Side-chain changes in a nanobody against a DUF3883 domain

The starting design is a nanobody that lays its CDR3 along a strand of a DUF3883 domain-containing protein from Bacillaceae.

Target: MRSFKEDGSPLYLEVKTTKGGINSDFFISPNELAFSEEHSNSYQLIRVYEYNSATNSGKFYKVEGNLNKKLNLRSVQYSARF

Starting design: QVQLVESGGGSVQAGGSLRLSCAASGKTVSNINYGWFRQAPGKEREGVAALIWLFGLRYYADSVKGRFTVSLDNAKNTVYLQMNSLKPEDTALYYCAAFKEEQAGSRYILRPDYWGQGTQVTVSA

The two are predicted to dock like this:
Amino acid sequence: MRSFKEDGSPLYLEVKTTKGGINSDFFISPNELAFSEEHSNSYQLIRVYEYNSATNSGKFYKVEGNLNKKLNLRSVQYSARF
Amino acid sequence: QVQLVESGGGSVQAGGSLRLSCAASGKTVSNINYGWFRQAPGKEREGVAALIWLFGLRYYADSVKGRFTVSLDNAKNTVYLQMNSLKPEDTALYYCAAFKEEQAGSRYILRPDYWGQGTQVTVSA
Repeated sequence: MRSFKEDGSPLYLEVKTTKGGINSDFFISPNELAFSEEHSNSYQLIRVYEYNSATNSGKFYKVEGNLNKKLNLRSVQYSARF
Repeated sequence: QVQLVESGGGSVQAGGSLRLSCAASGKTVSNINYGWFRQAPGKEREGVAALIWLFGLRYYADSVKGRFTVSLDNAKNTVYLQMNSLKPEDTALYYCAAFKEEQAGSRYILRPDYWGQGTQVTVSA
């Protein structure tokens, strides 16, 4: 997080959780990508991995800012029409 | 529904240290997200540090990273800002804030909503 704004501008945390390991893939939507670009100074993705539901605990890493610039993305779904 | 009272400000020479305190009280004092903000004369208030209850996440402005540390004493409901290696440009009125939290699916939206009165920090060359 580079800086906070005084004017009540929010901080955004996007949480993506898995019971899998640190290298497991996660899905993000076009809306989340666009949102991260629009709010890059106040947006973070929190990737929770090795999540244990019995203890409600896990490890995590953070990705700050525009996700399109920070992540390796592969398209997995398309909307189609004639 | 939370009151915040800052303390610990004062005057110090450059290179010195200060610890600010923010005591929280009121109806809801658990699972609160806290922020430290500062405002120098003639400037906009800026965020300095945040402590998010989710996984104990901590955030710092680039200008203070490595010099300032935010922490929480849950037993006292008191948030601290440890300020080391202080510089004249750190001179400001320092505010504690509590964030209002909203959740939309996987997205947590945090806005400063409750503010303390501020405590003055003055760093001389």

Numbering is sequential along each chain, not by an antibody scheme. The binder's S106, Y108 and L110 form backbone hydrogen bonds with the target's V15, L13 and L11. In CDR2, F55, L57 and Y59 cover a patch that includes the target's Q44, I46, V48 and F60, while framework residues meet the target's N-terminal stretch. All structures and changes in binding here are predicted, not measured. Each variant is compared with its parent, the best design up to that point.

The first mutation is S106→L in CDR3, where the serine hydrogen-bonds to the target's E14 and pairs with the V15 backbone. Against the parent, this variant is predicted to lose heavily on affinity. No reliable bound structure emerges. Leucine is bulkier and has no hydroxyl, so it probably suits this polar spot poorly.

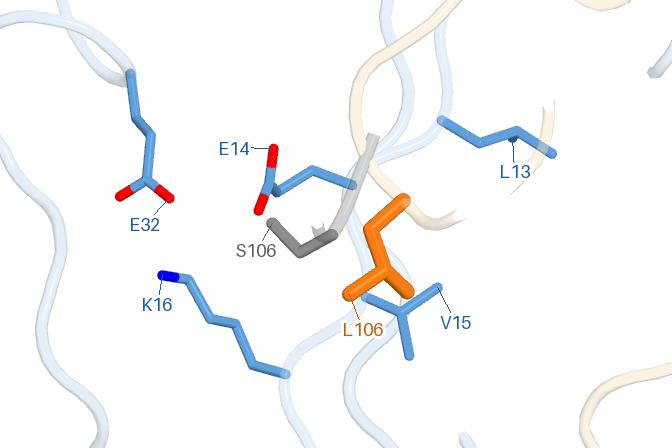
S106→L near the target's E14, V15 and K16, with the old side chain gray, the new one orange and target residues blue. In every panel, a dashed line is a polar contact in that particular model; the text goes by what most predictions agree on, which may be fewer bonds.

R111→T shortens a CDR3 residue that rests on the target's P10. Predicted binding stays put, and the parent stands. Threonine only grazes the target's G8 and P10, suggesting that the arginine's length and charge contribute little.

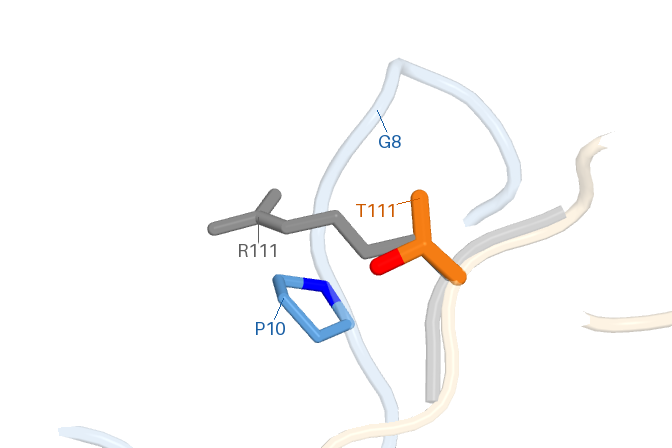
R111→T beside the target's G8 and P10.

W53→R and F99→Y come together. W53 in CDR2 has no lasting target contact, and F99 in CDR3 lies against the target's L11. The variant is modelled to engage the target more strongly than the parent does, and both mutations are carried forward. R53 also makes no lasting contact, and Y99 stays on L11. The binder repositions so that F55, L57 and Y59 reach the target's I46, L13 and L11 respectively, while F37 leaves the target's F4 and Y59 loses its hydrogen bond to Q44. Better hydrophobic coverage may explain the gain, but neither mutation can be credited alone.

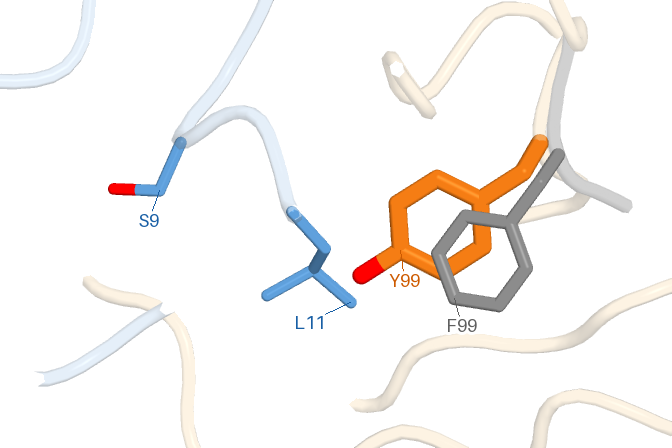
F99→Y beside the target's S9 and L11.

R107→H replaces a CDR3 arginine that forms a salt bridge with the target's E14 and lies against F35. In terms of predicted binding, it makes the binder far inferior to the parent. The complex cannot be modelled with confidence. Histidine is shorter and mostly neutral, so it probably cannot sustain the salt bridge.

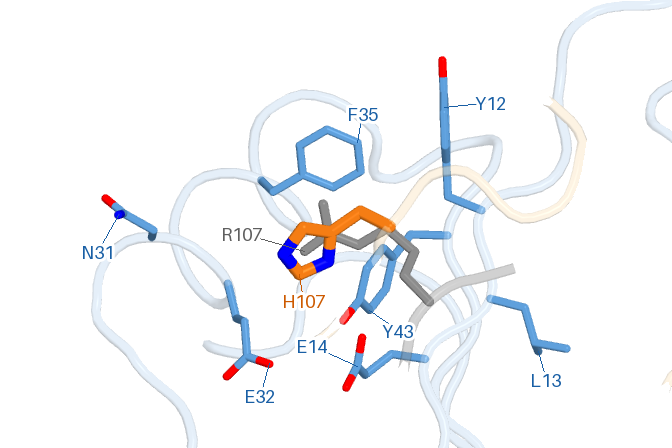
R107→H among target residues including E14, N31 and F35.

L57→I alters a CDR2 residue touching the target's L13, I46 and K62. Predicted binding remains comparable, and the parent is kept. Isoleucine retains L13 and I46 and trades K62 for F60, with small contact gains and losses elsewhere. This hydrophobic patch seems to accept either shape.

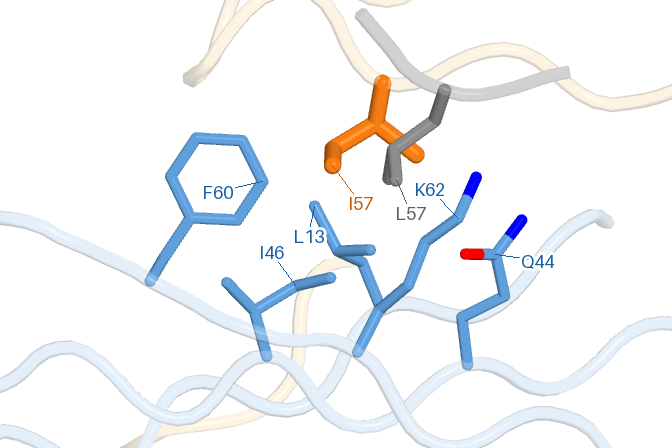
L57→I near the target's L13, I46, F60 and K62.

R111→T returns on the current parent, where the arginine still rests on the target's P10. The variant ties on predicted affinity and is not adopted. Threonine again only brushes G8 and P10. The binder shifts, with Y59 exchanging the target's L11 for F4 and a hydrogen bond to Q44, apparently at no net cost.

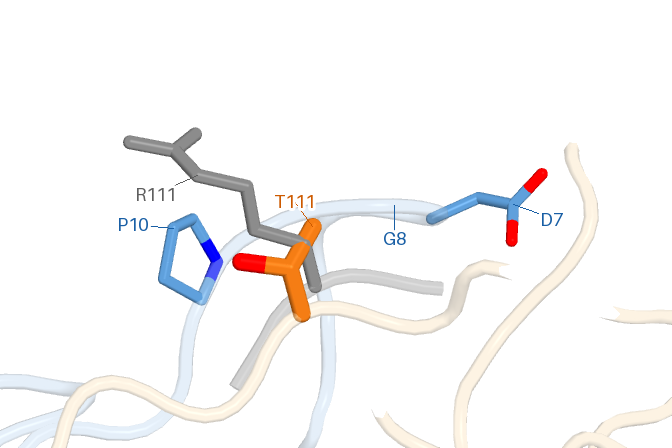
R111→T beside the target's D7, G8 and P10.

P112→N changes the CDR3 proline that sits against the target's D7 and G8. Predicted binding goes down. Asparagine hydrogen-bonds to the backbone of the target's K5, and the binder moves toward F4, while L57 and Y108 lose the target's L13 and Y59 loses L11. Proline's rigidity may help hold the loop in position.

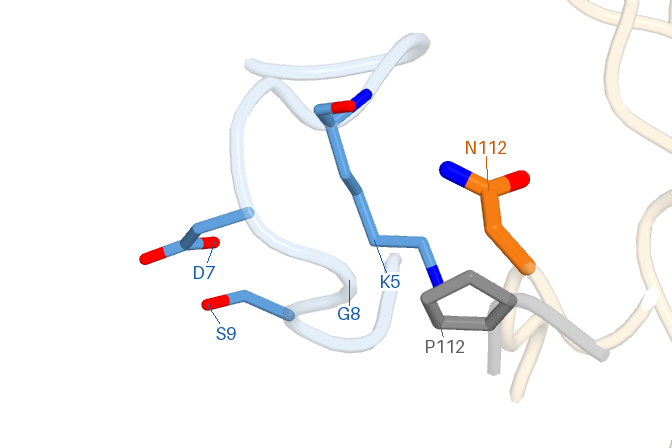
P112→N near the target's K5, D7 and G8.

Y99→D and L110→F alter two CDR3 residues that touch the target's L11, with L110 also pairing with its backbone. This variant is expected to engage the target far less strongly than the parent. F110 keeps the leucine's contacts, but D99 loses L11, and the shifted binder gives up CDR2 contacts with the target's I46 and L13. A carboxylate beside a hydrophobic residue is a plausible cause, though this variant alone cannot separate the mutations.

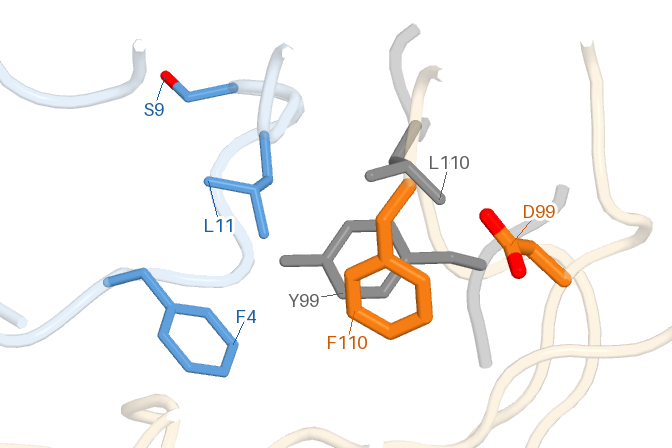
Y99→D and L110→F near the target's F4, S9 and L11.

R58→N changes a CDR2 residue that has a backbone hydrogen bond with the target's Q44. For binding, it is predicted to leave the binder inferior to the parent. That bond disappears, and N58 only skims the target's K62. In the framework, R45 gains a salt bridge to the target's D7, but the binder's E44 approaches the like-charged target E6. These contacts do not clearly explain why arginine does better.

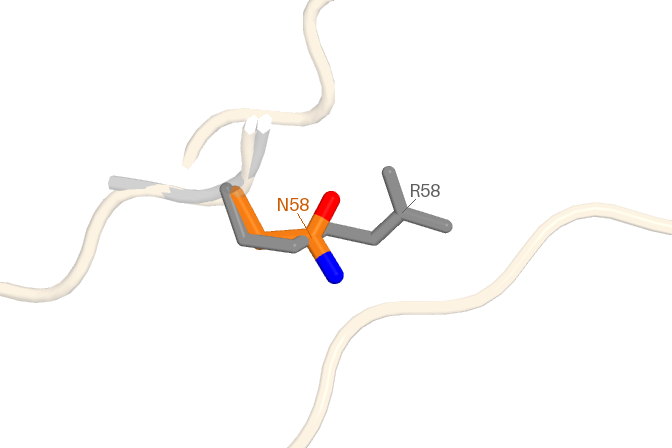
R58→N, with the parent laid onto the variant's pose and no target residue close enough to draw.

L57→N and R107→N put amides in place of the leucine on the target's L13 and I46 and the arginine paired with E14. Predicted binding deteriorates sharply, and no dependable pose is found. Losing the charge at 107 could suffice, as the histidine variant suggests, so the cost of a polar residue at 57 remains unknown.

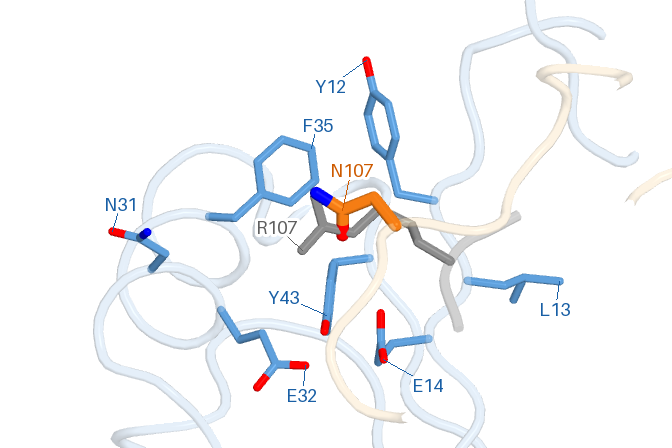
R107→N among target residues including Y12, E14 and F35.

Y99→L and S106→R replace the ring on the target's L11 and the serine bonded to E14 and V15. Against the parent, the variant loses by a wide margin on computed affinity. L99 no longer holds L11, and R106 gives up the serine's hydrogen bonds and sits near the target's positively charged K16. Either could hurt, though the result fits the earlier hint that 106 needs a small side chain.

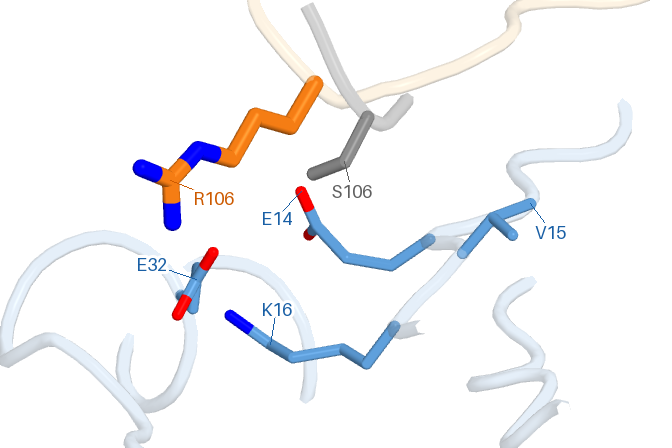
S106→R near the target's E14, V15 and K16.

I109→F enlarges the CDR3 residue lying against the target's Y12. Predicted binding goes down steeply, with no trustworthy structure for the complex. The ring may not fit beside Y12, and β-branched isoleucine may better support the strand pairing on either side.

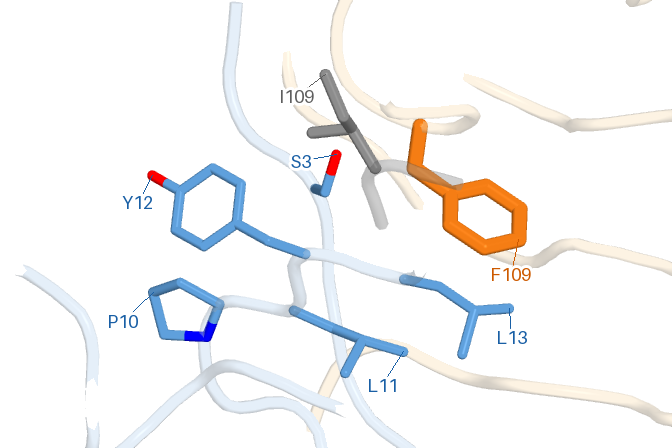
I109→F near the target's P10, L11 and Y12.

L54→S changes a CDR2 residue that only grazes the target's L13. The variant is modelled to engage the target about as strongly as the parent, which is retained. Serine makes no lasting contact, and the leucine's light touch seems to be worth little in this parent.

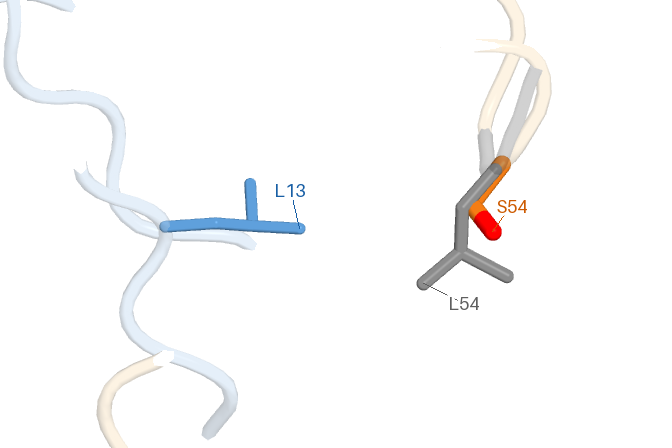
L54→S near the target's L13.

Y59→L and L110→M are made together. Y59 touches the target's L11, S42 and Q44 and hydrogen-bonds to the Y12 backbone, while L110 pairs with and leans on L11. The combination is predicted to make the binder inferior to the parent. M110 preserves the leucine's contacts, but L59 touches only the target's K62, and as the binder shifts, F55 leaves the target's I46 and F60. Losing the tyrosine's ring and hydroxyl is the likelier cause, although it is not isolated.

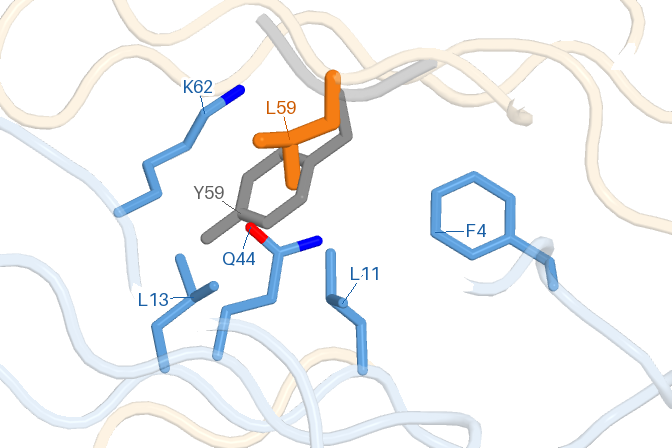
Y59→L near the target's L11, Q44 and K62, with the parent laid onto the variant's pose.

L110→F now appears alone, replacing the leucine that pairs with and leans on the target's L11. Predicted binding improves, and this variant becomes the parent. F110 keeps both interactions, while L54 settles on the target's L13 and F55 gains L13 and V15. R107 loses a backbone hydrogen bond with E14 but keeps its salt bridge. The larger ring probably helps seat the hydrophobic surfaces together. This also points to Y99→D as the damaging mutation in the earlier pair.

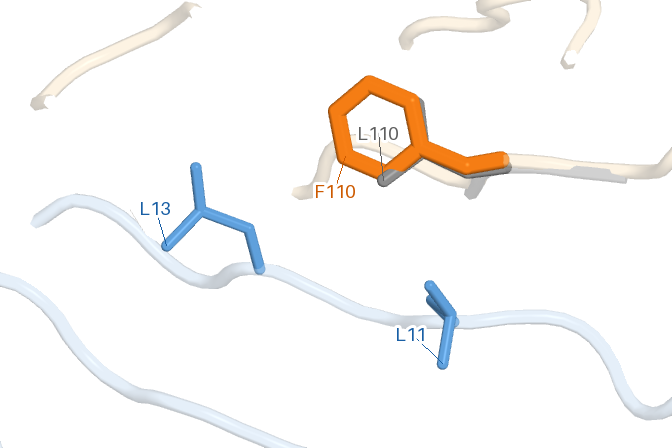
L110→F beside the target's L11 and L13.

N33→D adds a negative charge at a CDR1 position with no lasting target contact. Against the parent, the variant is predicted to lose heavily on affinity, and no credible pose is obtained. Direct contacts do not explain this; the charge might disturb the binder's own loops.

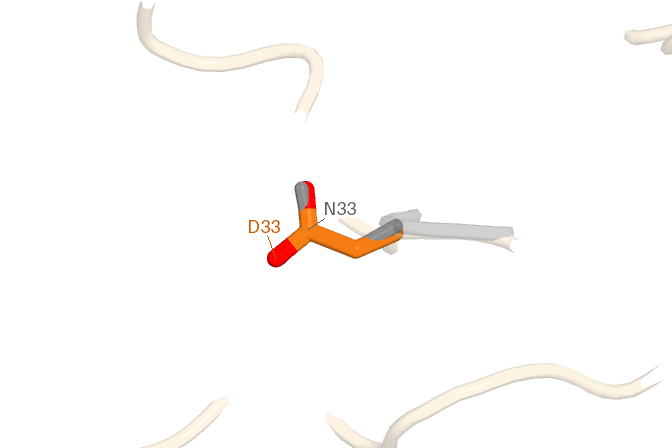
N33→D, with the variant laid onto the parent's pose and no target residue close enough to draw.

The best design overall carries W53→R, F99→Y and L110→F. It is predicted to bind better than the starting design, with moderate confidence in its modelled interface.

Final design: QVQLVESGGGSVQAGGSLRLSCAASGKTVSNINYGWFRQAPGKEREGVAALIRLFGLRYYADSVKGRFTVSLDNAKNTVYLQMNSLKPEDTALYYCAAYKEEQAGSRYIFRPDYWGQGTQVTVSA

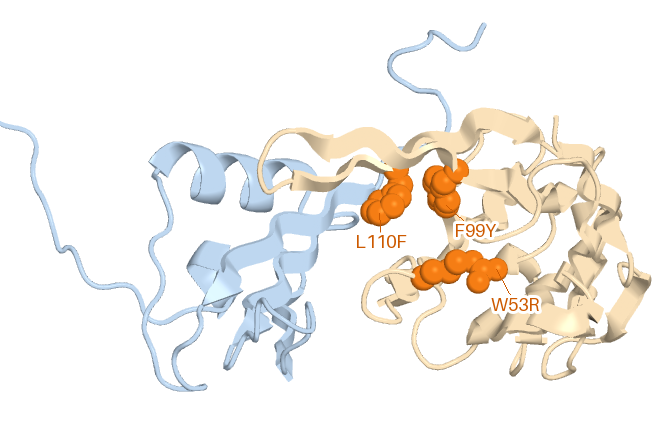
The final complex, with the target pale blue, the binder pale orange and side chains that differ from the start as orange spheres.

The predictions favor a binder whose CDR3 pairs with the target strand from L11 to V15 while CDR2 covers the hydrophobic surface of L13, I46, V48 and F60. In CDR3 they favor a small polar serine at 106 and arginine at 107 for the target's E14, isoleucine at 109 against Y12, aromatic rings at 99 and 110 against L11, and proline at 112. In CDR2 they support keeping F55, leucine or isoleucine at 57, R58 and probably Y59. Positions 54 and 111 tolerated smaller polar residues, though both were tested before F110 was adopted. The changes to avoid are bulk at 106 or 109, loss of the positive charge at 107, and aspartate at 33 or 99.